Side-chain swaps in a nanobody against a DNA polymerase ligase domain protein

The starting design was a nanobody modelled with its three binding loops, CDR1 to CDR3, against a DNA polymerase ligase N-terminal domain-containing protein from Dactylosporangium. All structures and binding outcomes here were computed predictions, not measurements.

Target, possibly one domain of the protein: MDDQGRATFVLHEHAKPRHHFDLRLEEDGVLRSWAVPRGLPDDPRHNRLAVAVPDHDLEHLTYTDADKSIADIGWWQEVDRNDKRIVFTLHGRGAPRTYALIRTDSDWLLHLMKA

Starting nanobody, numbered sequentially rather than by an antibody scheme: QVQLVESGGGLVQAGGSLRLSCAVSGRTSRNFIMGWFRQAPGKEREFVAGILLRYNIRYVADSAKGRFTISRDNAKNSVYLQMDSLKPEDTALYYCAAVNMFRLYHIIKPEDYDYWGQGTQVTVSS

Co-folded model of the target and the binder:
């Protein structure tokens, strides 16, 4: 796999305190991070809660332990961005999928875009 | 194709130090994680330390924290494990391993690593 200056993403899976996922996007030398309790959406008709959390150091990119594993990893590509949303494509282990993170008053929604 | 060759093993007294080297050749990538694993007789291979080359990020197992340091030398295409304050329980066959980070599920699991060296023996006498 060739490094073309592509930004990395990771989807971490946690067993504790409750089963959940964290989505992390490398940007500006840090990992922009959201907790996604139910994981990435599978269906464009059903959005998932995303809770923004503090940026993480790059050390978290491949960190794992007894309760934390890598559910998906690869590179990501911004498609569109404004002050209320980020549209991006994840190039992970499966086919590429495009999502939108949509800001609400206190949290975000994670939406799977139609192919 | 990636080839890994370990060196630097040997016999050392408890409390002593030893430096292992892993020479890396073939089609490498800065997205590789280079890892050190060890296997004592009758035990499973266990993770000791790793380094993600792209970001120079290091991971060290709890049993080795404060005693072992992983580093790399890009000019020599080599990864090193500096082992200080050695104990008899560090006696094991030490392996260098590699995997592309995009194939990784768990950094400490040997089954996730695609490339392996033949190992170098470290024996710590009391």

In CDR1, Arg30 formed a salt bridge with target Asp3. In CDR2, Arg54 paired with target Asp3 and Glu26, Tyr55 hydrogen-bonded to target Thr8 and Glu26, and Ile57 and Tyr59 lay along the target's helical stretch from Leu58 to Thr62. CDR3 used its backbone to hydrogen-bond with target Thr64, Ile70 and Arg93. Each variant was compared with its parent, the best design up to that point.

1. Serine in place of Arg30 and isoleucine in place of Asn31 in CDR1, with threonine in place of Asn100 and valine in place of Arg103 in CDR3, gave a large predicted loss. Only Arg30 had made a substantial contact, its salt bridge to target Asp3. The variant could not be placed reliably on the target, so the cause remained unclear.

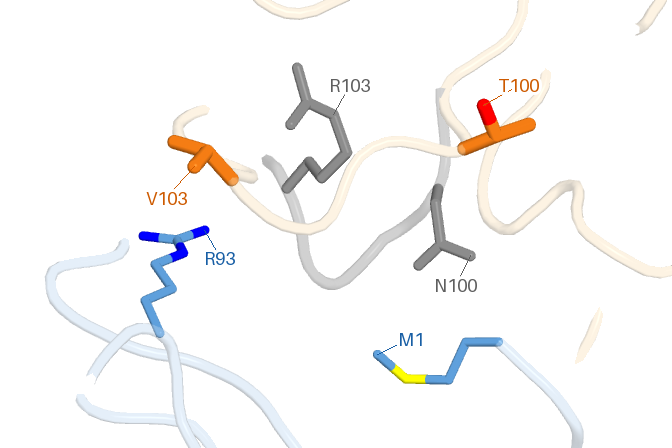
Binder Val103 and Thr100 near target Met1 and Arg93, overlaid on the parent's pose, with old side chains gray, new ones orange and target residues blue. Here and below, any dashes link polar atoms that lie close in one sampled model; only those that persist from model to model count as bonds in the text.

2. With lysine in place of Ser29, serine in place of Ile57, glycine in place of Tyr59 and isoleucine in place of Arg103, predicted binding was much weaker. Ser57 found hydrogen bonds to the target helix, but Gly59 gave up the tyrosine's hydrogen bonds and its packing against target Thr62 and Tyr63. Contacts at binder positions 29 and 103 stayed negligible, so stripping bulk from CDR2 was the likelier cause.

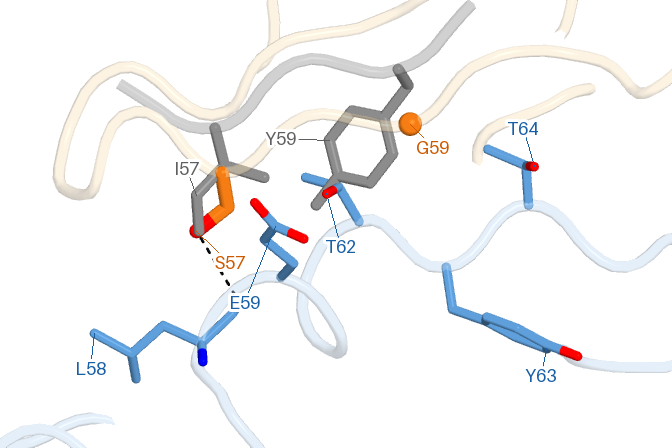
The swaps to Ser57 and Gly59 beside target Leu58, Glu59, Thr62 and Tyr63.

3. Arginine in place of Tyr59 in CDR2 and threonine in place of Ile107 in CDR3 gave a large predicted gain. Arg59 stayed against target Tyr63 and traded hydrogen bonds with the helix for one to the backbone of target Thr64. Thr107 kept its backbone bond to that residue and added a bond to the target's Thr62 backbone, something isoleucine's side chain cannot do. Satisfying exposed backbone groups may have outweighed the loss of binder Arg54's salt bridge to target Glu26. This variant became the parent.

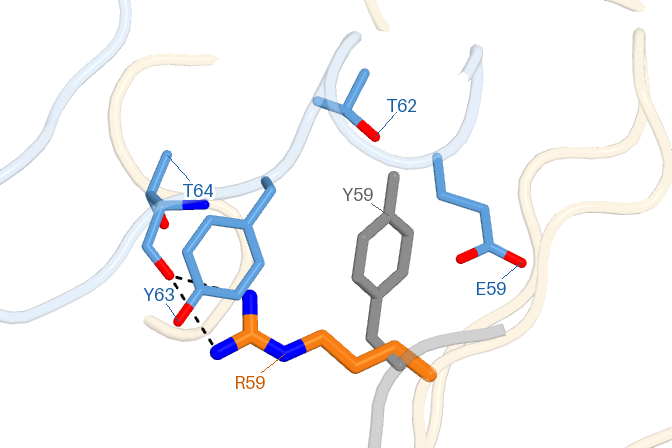
Arginine in place of binder Tyr59, with target Glu59, Thr62, Tyr63 and Thr64.

4. Glutamine in place of Arg30, serine in place of Arg59, tyrosine in place of Arg103 and glycine in place of Leu104 were expected to reduce affinity greatly. Gln30 and Ser59 lost the arginines' hold on the target. Gly104 retained its backbone bond to target Arg93 but had no side chain to lay against target Thr62 and Ile70, while Tyr103 remained peripheral. Several lost contacts probably added up.

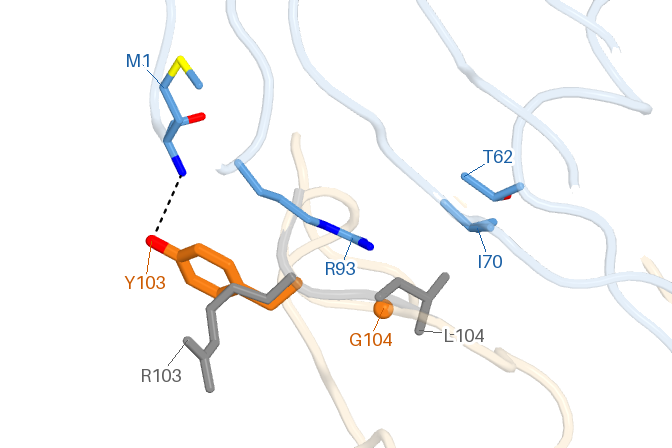
The swaps to Gly104 and Tyr103 near target Thr62, Ile70 and Arg93.

5. With arginine in place of Tyr55, proline in place of Arg58, leucine in place of Phe102 and isoleucine in place of Leu104, predicted affinity was higher. Arg55 replaced a neutral hydrogen bond to target Glu26 with a salt bridge and reached the backbone of target Gly5. Leu102 rested on target Arg93, whereas phenylalanine had covered target Ile73 and Gly74. Ile104 kept only its backbone bond, and Pro58 hardly met the target. Nearby, binder Arg54 settled against target Trp75. The new charge pair was a plausible contributor, though not tested alone, and all four swaps were carried forward.

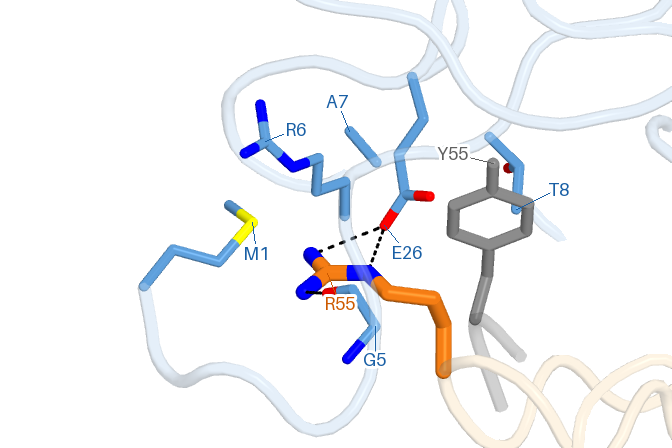
Arginine in place of binder Tyr55 near target Gly5, Ala7 and Glu26, with the parent overlaid on the new pose.

6. Aspartate in place of Arg30, glutamine in place of Arg59, leucine in place of Met101 and alanine in place of Leu102 were predicted to be very harmful together. Asp30 brought a negative charge close to target Asp3, which suggested repulsion. In CDR3, Leu101 lost touch with target Gly74, and Ala102 no longer packed against target Arg93. Gln59 still lay against target Tyr63, making it a less obvious culprit.

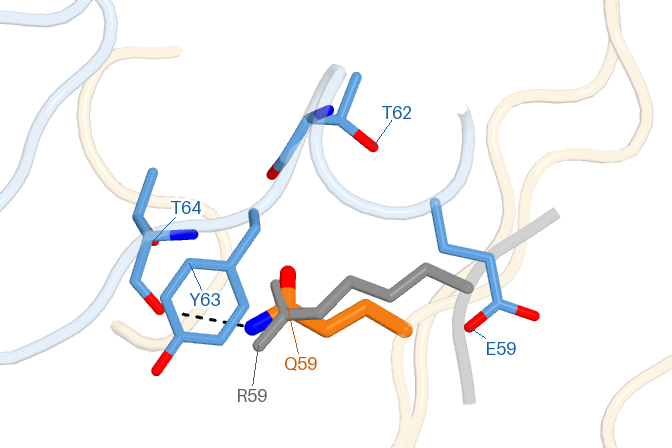
Glutamine in place of binder Arg59, with target Thr62, Tyr63 and Thr64.

7. Lysine in place of Arg55 and alanine in place of Ile57, both in CDR2, made predicted binding far weaker. Lys55 preserved the salt bridge to target Glu26 but not the bond to target Gly5. Ala57 scarcely reached the patch of target Thr8, Leu58 and Leu61 that isoleucine had covered. Keeping the charge apparently could not make up for lost hydrogen bonding and nonpolar contact.

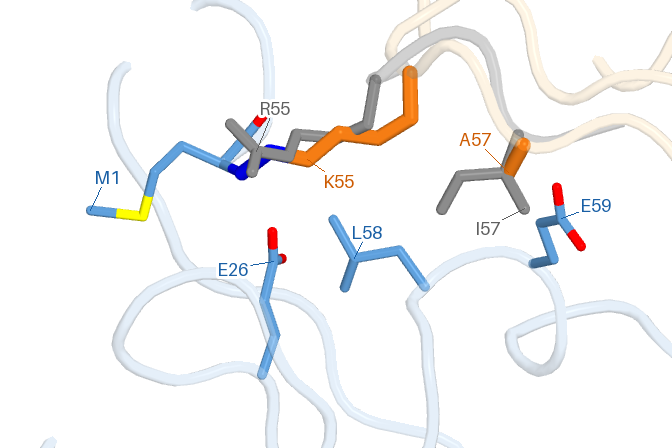
The swaps to Lys55 and Ala57 near target Glu26 and Leu58, with the parent overlaid on the new pose.

8. Asparagine in place of Pro58 and threonine in place of Arg59 brought a large predicted loss. Binder position 58 only grazed target Glu59 either way, but Thr59 failed to keep arginine's close contact with target Tyr63. Threonine was probably too short, and removing proline may also have loosened the end of CDR2.

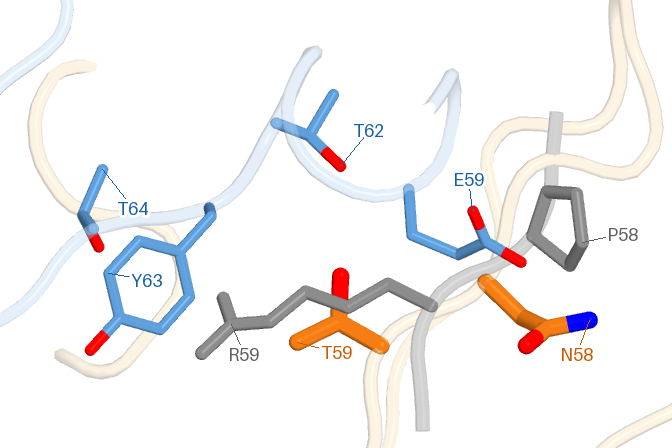
The swaps to Thr59 and Asn58 beside target Glu59, Thr62 and Tyr63.

9. In CDR3, glutamine in place of Leu102 and tyrosine in place of Thr107 left predicted affinity much lower. Gln102 exchanged packing against target Arg93 for hydrogen bonds to the backbone of target His91 and Gly92. Tyr107 kept its backbone bond but lost threonine's other hydrogen bonds to target Thr62 and Thr64. A hydroxyl at the tip of a ring presumably could not stand in for one near the main chain.

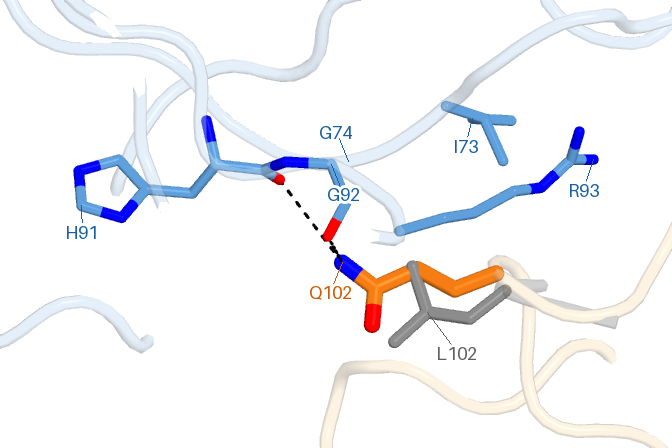
Glutamine in place of binder Leu102, with target His91, Gly92 and Arg93.

10. Tyrosine in place of Arg55 and isoleucine in place of Thr107, both returns to starting residues, were expected to reduce affinity sharply. Tyr55 recovered its hydrogen bonds to target Thr8 and Glu26 at the cost of the salt bridge, and Ile107 held only the backbone bond to target Thr64. This supported the value of Arg55, Thr107 or both, without separating them.

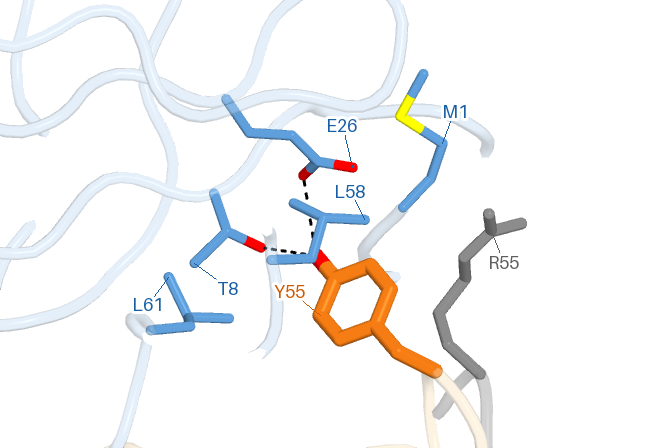
Tyrosine in place of binder Arg55 near target Thr8 and Glu26, with the parent overlaid on the new pose.

11. Leucine in place of Arg54 and threonine in place of Ile104 were predicted to be strongly harmful. Leu54 stayed against target Thr8 but met target Gly74 instead of Trp75. Thr104 made the same backbone bond as before. Arginine's flat, charged end suits an aromatic ring, so losing the tryptophan contact may have mattered.

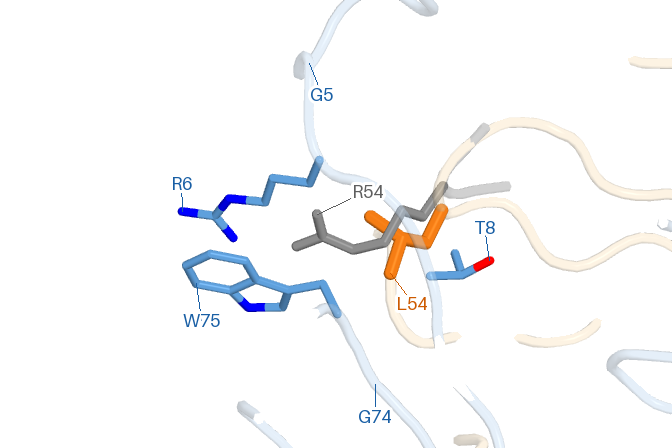
Leucine in place of binder Arg54, with target Thr8, Gly74 and Trp75.

12. With glutamine in place of Arg30 and phenylalanine in place of Leu52, predicted binding was much weaker. Gln30 only brushed target Gln4, where arginine had rested. Phe52 pressed more closely on target Thr8 and Leu61 than leucine had, but binder Arg54 came away from target Thr8 and Trp75. The larger ring may have displaced its CDR2 neighbour.

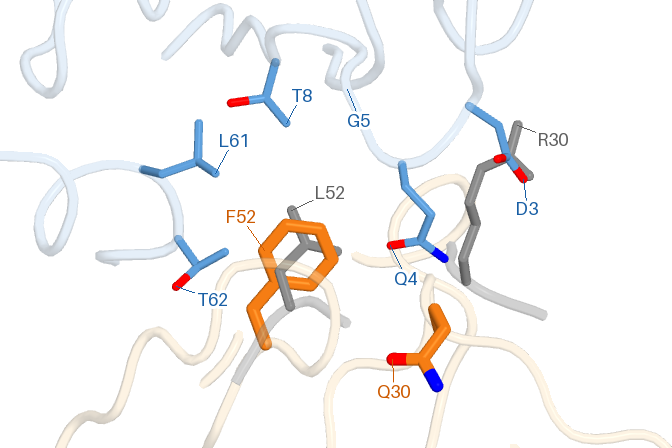
The swaps to Phe52 and Gln30 near target Gln4, Thr8 and Leu61.

13. Tyrosine in place of Arg54 and tryptophan in place of Leu102 produced a large predicted loss. Tyr54 left target Thr8 and Trp75 for target Met1, Glu26 and Leu61, while Trp102 spread over target Asp2, Ile73 and Gly74. Meanwhile binder Arg55 lost its hold on target Gly5 and Ala7. The rings seemed to make new contacts at the expense of better ones.

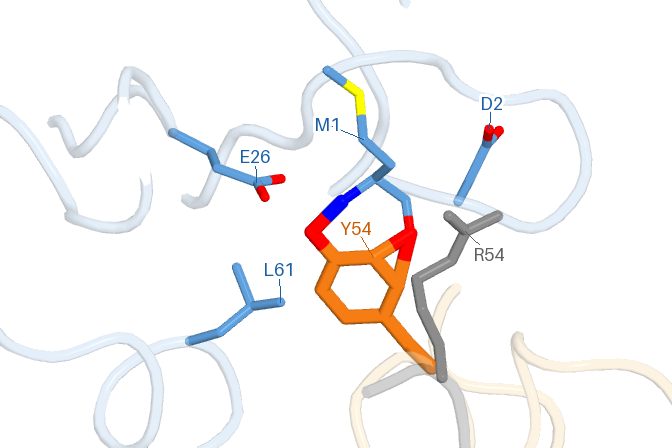
Tyrosine in place of binder Arg54 near target Met1, Glu26 and Leu61, with the parent overlaid on the new pose.

14. Isoleucine in place of Arg30 in CDR1 and valine in place of Ile108 in CDR3 were expected to enhance affinity. The old residues had leaned on target Gln4 and Asp65, respectively, whereas the new ones only skimmed the surface, so the contacts did not explain the result. This variant became the parent.

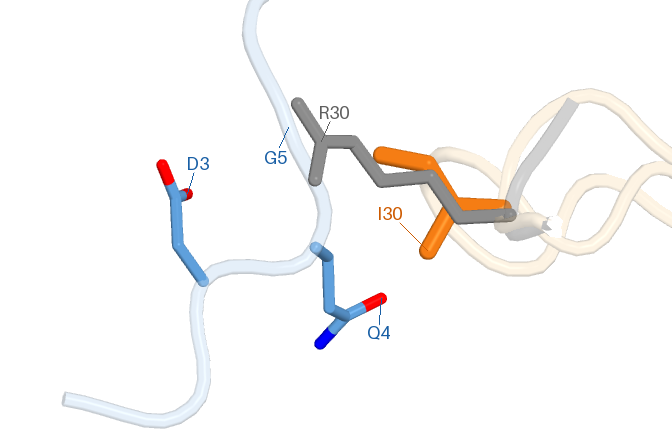
Isoleucine in place of binder Arg30, with target Asp3, Gln4 and Gly5.

15. With glycine in place of Asn56, tyrosine in place of Arg59, leucine in place of Ile104 and threonine in place of Tyr105, predicted affinity was lower. The CDR2 swaps removed hydrogen bonds to target Gln4 and the target's Thr62 backbone, although Tyr59 still covered target Tyr63. Both CDR3 positions kept their backbone bonds, but Thr105 lacked the ring that had lain against target Arg93. Any of these losses could have contributed.

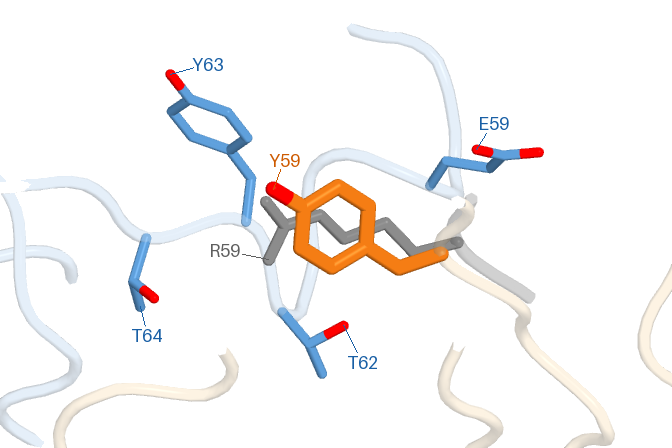
Tyrosine in place of binder Arg59, with target Thr62, Tyr63 and Thr64.

16. Phenylalanine in place of Leu52 and leucine in place of Ile57 made predicted binding far weaker. Phe52 settled against target Leu61 and Thr62, while Leu57 stayed on the helix but lost target Thr8. As in variant 12, binder Arg54 parted from target Trp75, again suggesting that a ring at position 52 crowded CDR2.

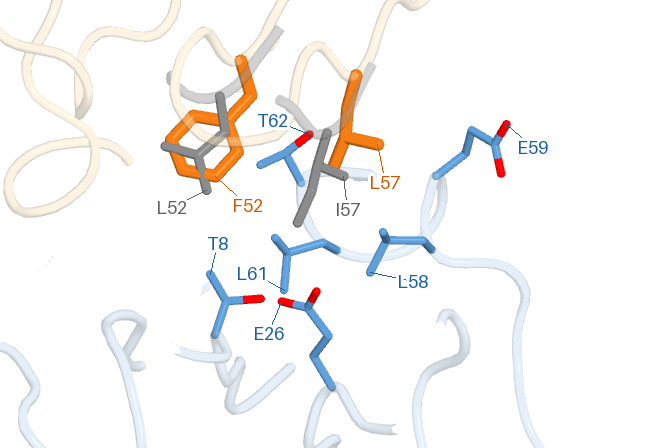
The swaps to Leu57 and Phe52 near target Thr8, Leu58, Leu61 and Thr62.

17. Tyrosine in place of Ile57 and isoleucine in place of Leu102 led to a large predicted loss. Tyr57 gave up target Thr8 and hydrogen-bonded to target Glu26, perhaps intruding on binder Arg55, which lost contact with target Arg6 and Ala7. Ile102, branched nearer the main chain, kept its backbone bond but not leucine's fit against target Gly92 and Arg93.

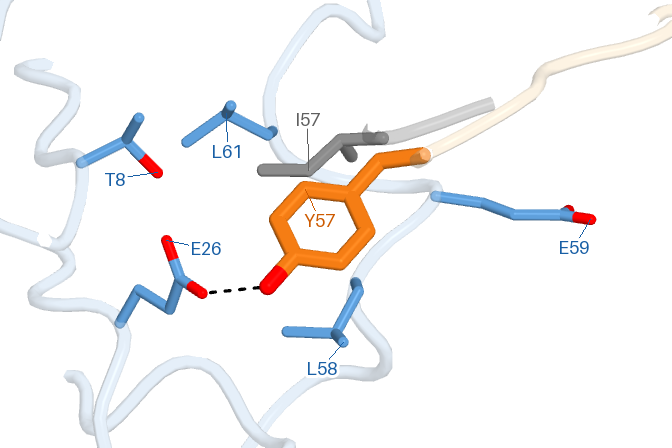
Tyrosine in place of binder Ile57, with target Thr8, Glu26, Leu58 and Leu61.

The best design overall was variant 14, with a confidently modelled interface and far stronger predicted binding than the start. It carried Arg59 and Thr107 from variant 3; Arg55, Pro58, Leu102 and Ile104 from variant 5; and its own Ile30 and Val108.

Final nanobody: QVQLVESGGGLVQAGGSLRLSCAVSGRTSINFIMGWFRQAPGKEREFVAGILLRRNIPRVADSAKGRFTISRDNAKNSVYLQMDSLKPEDTALYYCAAVNMLRIYHTVKPEDYDYWGQGTQVTVSS

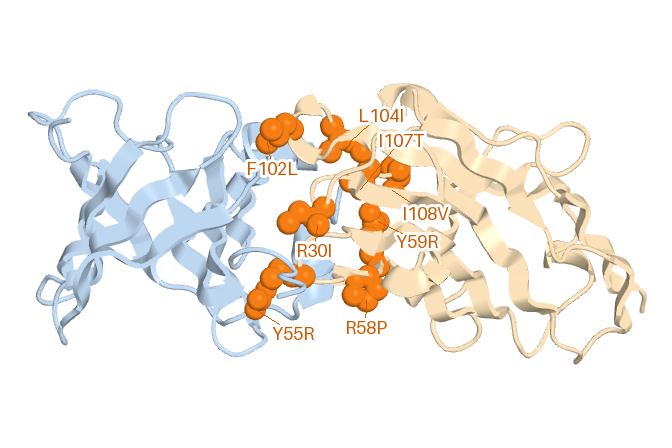
The final complex, with the target pale blue, the binder pale orange and side chains that differ from the start as orange spheres.

Because swaps always came in groups, the preferences at single positions remained inferences. The predictions favored an interface carried by CDR2 and CDR3. In CDR2, they favored long, hydrogen-bonding arginines: Arg54 against target Trp75, Arg55 paired with target Glu26, and Arg59 along target Tyr63 and the nearby backbone. Between them, a medium-sized, branched, nonpolar Ile57 fitted target Thr8, Leu58 and Leu61.

In CDR3, the predictions favored a small hydroxyl side chain, Thr107, beside target Thr62 and Thr64. Met101 supplied nonpolar cover for target Ile73 and Gly74, and Leu102 and Tyr105 lay against target Arg93, while backbone hydrogen bonds held the loop to target Thr64, Ile70 and Arg93.

The predictions disfavored binders with short side chains at 59, anything tried other than isoleucine at 57, aromatic rings at 52, 54 or 107, or an acid at 30 beside target Asp3. New contacts were a poor guide to predicted affinity when they came at the expense of those made by the CDR2 arginines.